# Nanobody design against a CBS domain-containing protein from Pseudonocardiaceae

Target sequence: MELATAPVISIDDETDALAALRAMHTNQIRHLPVLSAGSCVGIVSETDLLTGLLTRTRGPLPTCGELCRRPAPSVDERASRAHVARVMRESASDAVVVWSGRHVVGVLTAVDLVRSLVQEGETP

Starting nanobody, numbered sequentially along the chain: EVQLVESGGGLVQPGGSLRLSCTASGMIDGIKSRGWYRQAPGNQRELAATIKSSGRIKYADSVKGRFTISRDKNTVYLQMNSLKPEDTAVYYCHLALSLDEFLSITYWGQGTQVTVSS

All structures and outcomes were computed rather than measured, with each edit judged at the predicted binding interface.

## CDR3 along the target's strand and helix

Step 1 introduced K58N + T106S, and predicted affinity was higher. Binder position 58, in CDR2, made no stable contact as either lysine or asparagine. At CDR3 position 106, serine kept the backbone-to-backbone hydrogen bond that threonine had made with target Val8, as expected for a bond that does not use the side chain. The contacts did not explain the gain, and neither edit could be credited alone. Both were carried forward.

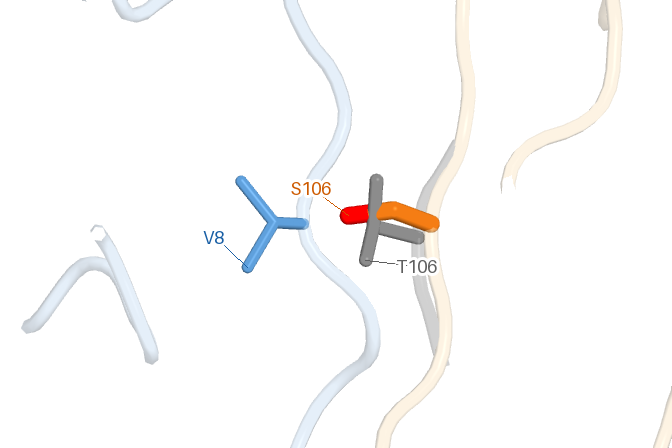
Close-up of T106S with target Val8, showing the old side chain in gray, the new one in orange and the target in blue. Here and below, any dashes link polar atoms that lie close in one sampled model; the text follows the consensus of the predictions, so the two can differ.

In step 2, F102Y left predicted affinity about the same. Binder Phe102, in CDR3, lay against target Thr15 in a loop and Ala19 in a helix, and tyrosine did likewise. Its added hydroxyl gained no hydrogen bond to the target, and the edit was not kept.

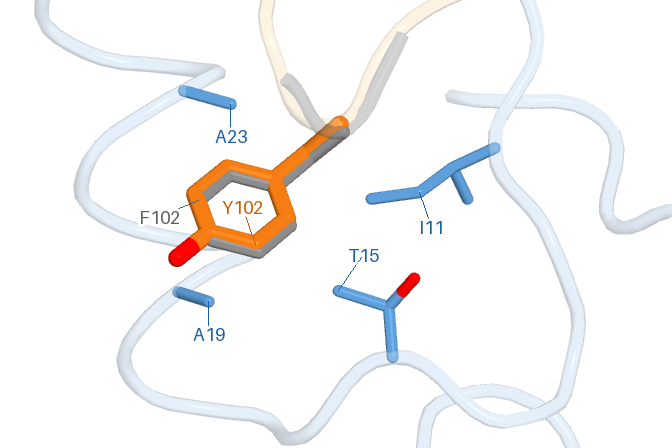
Close-up of F102Y with target Ile11, Thr15, Ala19 and Ala23.

Step 3, D100N, lowered predicted affinity. Binder Asp100, in CDR3, had formed a hydrogen bond with Asn27 in a target helix, whereas asparagine held no lasting contact. The two side chains are similar in size, but a charged carboxylate is a stronger hydrogen-bond acceptor than a neutral amide, which probably suited the target residue better. Aspartate was retained.

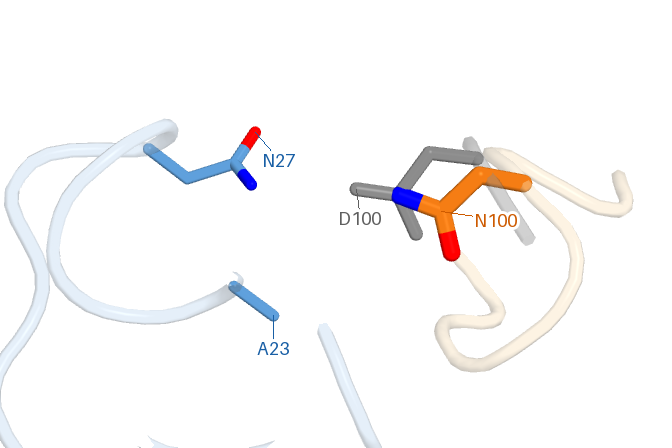
Close-up of D100N with target Ala23 and Asn27.

With A96V + F102K in step 4, predicted affinity was essentially unchanged. Neither alanine nor valine at binder position 96, near the start of CDR3, engaged the target. Lys102 rested on target Thr15 and Ala19 as phenylalanine had, presumably through the hydrocarbon part of its side chain. This suggested that the patch did not require an aromatic ring, although the two edits could have offset each other. Neither was adopted.

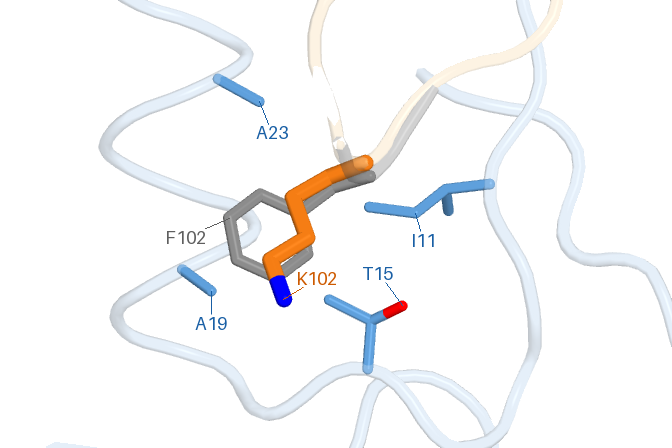
Close-up of F102K with target Ile11, Thr15, Ala19 and Ala23.

## The base of CDR3 and the strand pairing

Step 5 tested A96W, which gave higher predicted affinity. Tryptophan at binder position 96 reached Leu35 on a target strand, where alanine had made no contact. Elsewhere, binder Ser104 gained a further hydrogen bond to target Ser10, and framework Trp108 came to lie against target His103. The large indole ring probably bridged a gap that alanine and valine were too short to span, burying hydrophobic surface and perhaps settling the nearby residues. This became the best design so far.

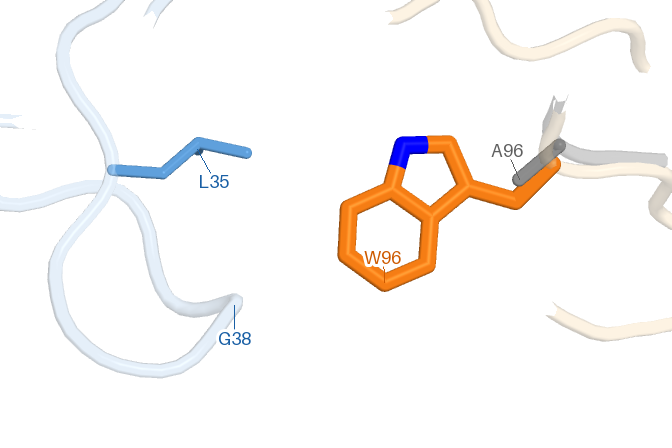
Close-up of A96W with target Leu35 and Gly38.

For S104N + Y107V in step 6, predicted affinity was lower. Binder Asn104 preserved the backbone pairing with target Ser10 but exchanged serine's additional hydrogen bond to that residue for one to target Asp12. At CDR3 position 107, valine still touched target Pro7. Aromatic rings stack well on proline, so the smaller valine may have covered it less effectively, but the loss could have come from either edit. Both were discarded.

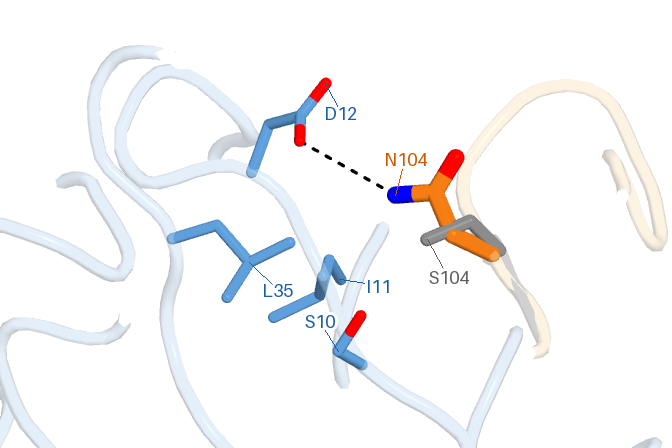
Close-up of S104N with target Ser10, Ile11, Asp12 and Leu35.

## Position 102 and the surrounding CDR loops

Step 7 applied F102Y to the design that now carried Trp96, and predicted affinity held level. Tyrosine once more matched phenylalanine's contacts with target Thr15 and Ala19, so the hydroxyl offered no evident advantage in this background either. Phe102 stayed in place.

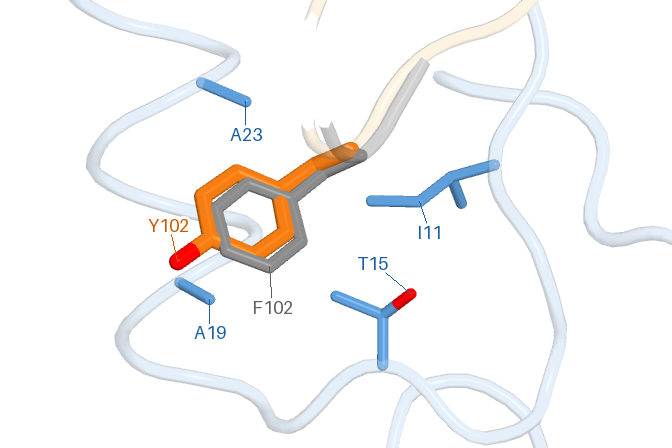
Close-up of F102Y with target Ile11, Thr15, Ala19 and Ala23.

S98P + F102Y, in step 8, produced no clear change in predicted affinity. Binder position 98, in CDR3, had no persistent target contact as serine or proline, and Tyr102 covered the usual patch. Binder Ser104 lost its additional hydrogen bond to target Ser10, which suggested that this bond was not decisive by itself. Proline restricts the backbone, but any stiffening of the loop brought no net benefit, and the pair was set aside.

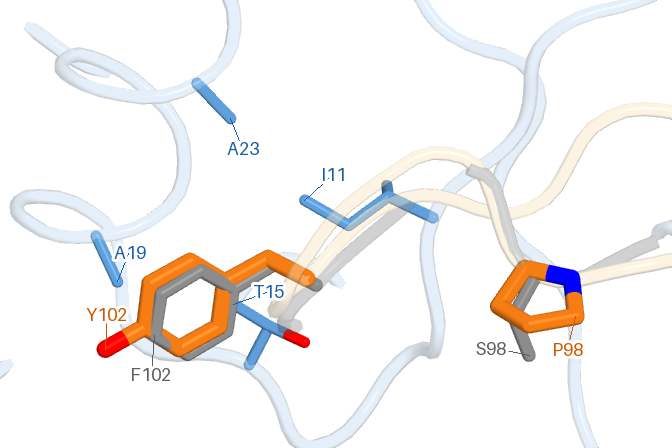
Close-up of S98P + F102Y with target Ile11, Thr15, Ala19 and Ala23.

Predicted affinity was also about the same after K52P in step 9. Binder position 52, in CDR2, lay away from the target with either residue, which probably explained why losing a charge and constraining the backbone mattered so little. The edit was not carried forward.

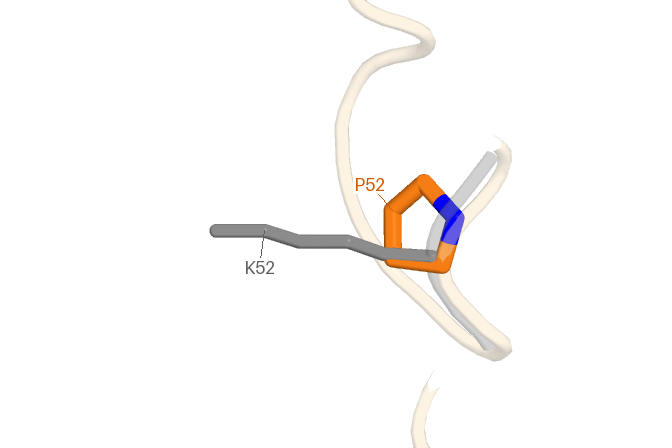
Close-up of K52P, with no target residue near enough to be drawn.

Step 10 combined I28V + F102Y and left predicted affinity comparable to that of the best design so far. Shortening binder Ile28, in CDR1, removed a methyl group from a residue that did not engage the target before or after. Tyr102 again lay on target Thr15 and Ala19. Neither edit was kept.

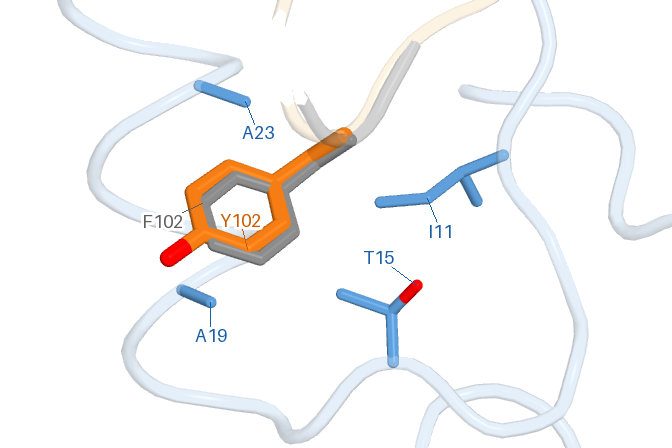
Close-up of F102Y with target Ile11, Thr15, Ala19 and Ala23.

## CDR3 side chains at the strand edge and hydrophobic patch

In step 11, S106D resulted in lower predicted affinity. Binder Asp106 maintained the backbone hydrogen bond with target Val8, so the contacts gave no direct explanation. One possibility is that a carboxylate, which is costly to shield from water, was poorly accommodated beside the nonpolar valine without a partner for its charge. Ser106 was retained.

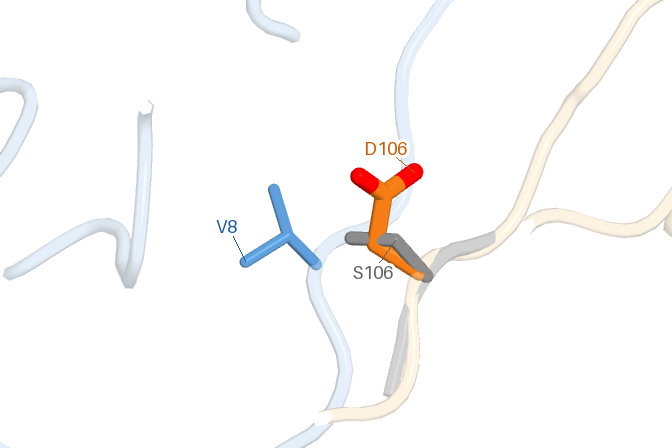
Close-up of S106D with target Val8.

Step 12 paired L97M + F102Y, and predicted affinity was higher. Binder position 97, in CDR3, showed no stable target contact as leucine or methionine, while Tyr102 kept the contacts with target Thr15 and Ala19. Because F102Y alone had made little difference, the gain probably came from L97M or from the combination. The flexible methionine may have altered packing within the binder, though the interface contacts did not reveal a cause. Both edits entered the best design so far.

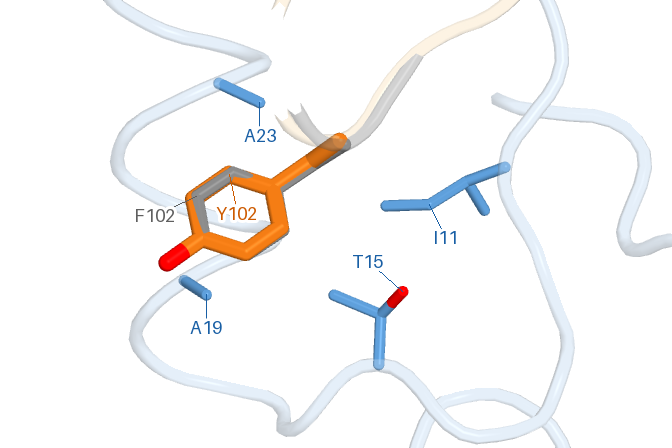
Close-up of F102Y with target Ile11, Thr15, Ala19 and Ala23.

S106Y followed in step 13, with lower predicted affinity. Binder Tyr106 kept the backbone bond to target Val8, added packing against Val8 and Leu35, and formed a hydrogen bond to the backbone of target Gly38. These additions did not account for the decline. The ring may have crowded the region around target Leu35, which binder Trp96 already contacted. Together with the aspartate result, this suggested a preference for a small, uncharged residue, and serine stayed.

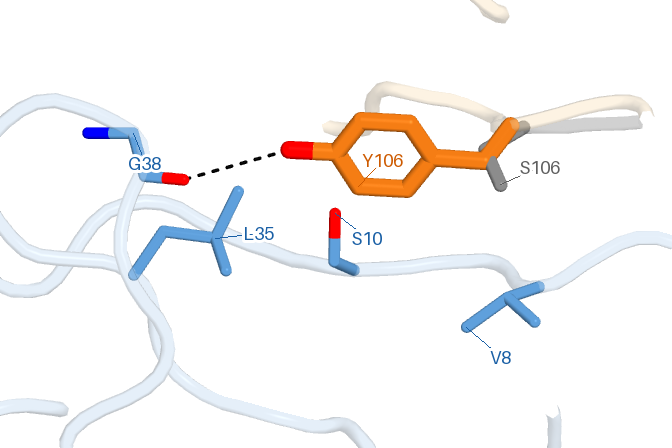
Close-up of S106Y with target Val8, Ser10, Leu35 and Gly38.

Step 14 introduced L103F + Y107F, and predicted affinity was much lower. Binder Leu103 had nestled among target Ile9, Ile11, Ala23, Asn27 and Leu32, between strands and helix. Phenylalanine kept those contacts and also reached target Met24 and Ile29, while binder Tyr102 newly touched target Ala23. Binder Phe107 remained on target Pro7 despite losing the hydroxyl. A plausible reading is that the rigid ring at 103 was too bulky for a pocket that leucine already filled, although the edits were not tested separately. Both were rejected.

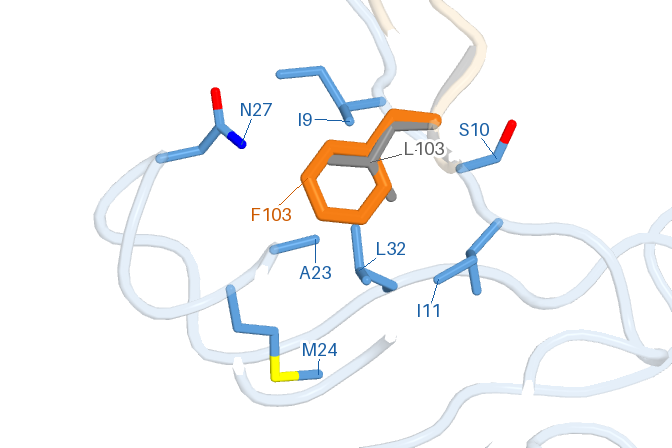
Close-up of L103F with target Ile9, Ser10, Ile11, Ala23, Met24, Asn27 and Leu32.

Predicted affinity was lower with S104K + S106D in step 15. The backbone bonds to target Ser10 and Val8 survived, but binder Lys104 lacked serine's additional hydrogen bond to Ser10, and binder Trp108 lost contact with target His103. S106D had already been unfavorable alone, so the contribution of lysine remained uncertain. Neither edit was kept.

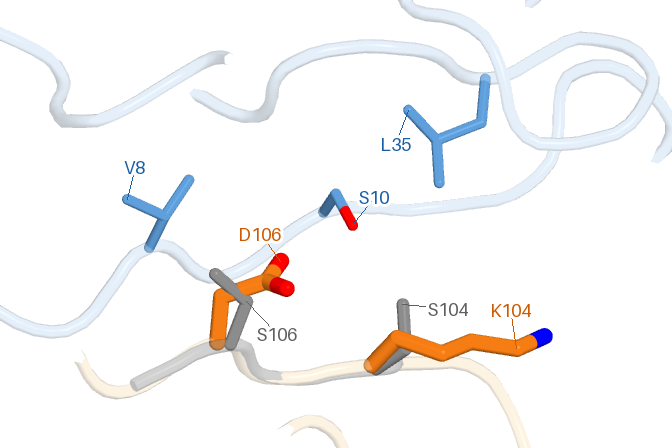
Close-up of S104K + S106D with target Val8, Ser10 and Leu35.

## The complete interface

The best design overall came from step 12 and carried K58N + A96W + L97M + F102Y + T106S. Its predicted affinity was much higher than that of the starting nanobody, and its interface was modelled with confidence.

Final sequence: EVQLVESGGGLVQPGGSLRLSCTASGMIDGIKSRGWYRQAPGNQRELAATIKSSGRINYADSVKGRFTISRDKNTVYLQMNSLKPEDTAVYYCHLWMSLDEYLSISYWGQGTQVTVSS

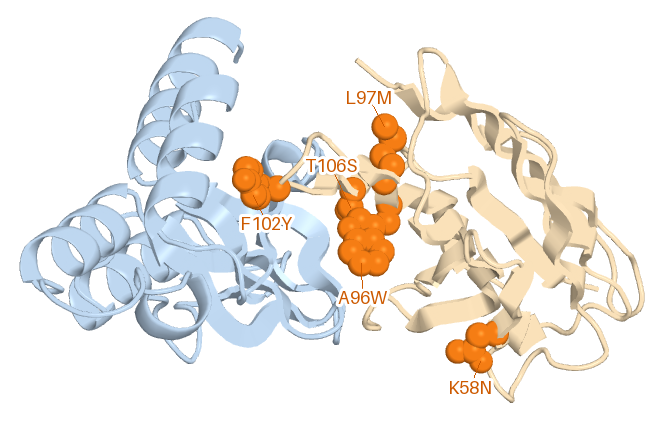
The whole final complex, with the target in pale blue, the binder in pale orange and the side chains that differ from the start as orange spheres.

The predictions favored a CDR3 that paired with the target's strand through backbone bonds from positions 104 and 106 to target Ser10 and Val8, with small, uncharged serine at both. Around this pairing, binder Leu103 filled the largely hydrophobic pocket, Leu99 and Ile105 covered target Ile9, and Ile105 and Tyr107 lay against target Pro7. A large hydrophobic tryptophan at 96 was preferred for reaching target Leu35, and aspartate at 100 for bonding to target Asn27. Position 102 was more tolerant, and methionine at 97 appeared helpful without touching the target.

The framework supplied the rest of the interface and was never varied. Binder Gln39 formed a hydrogen bond and Arg45 a salt bridge with target Glu77, Arg45 and Gln44 met target Ser100 and Gly101, and Tyr37 and Trp108 engaged the strand from target His103 to Val105.

The predictions disfavored a negative charge or a bulky ring at 106 and a neutral amide at 100. Less certainly, because the edits came in pairs, they argued against phenylalanine at 103, longer side chains at 104 and replacing Tyr107. Added contacts did not reliably raise predicted affinity, and extra bulk appeared to help only where there was a gap to fill.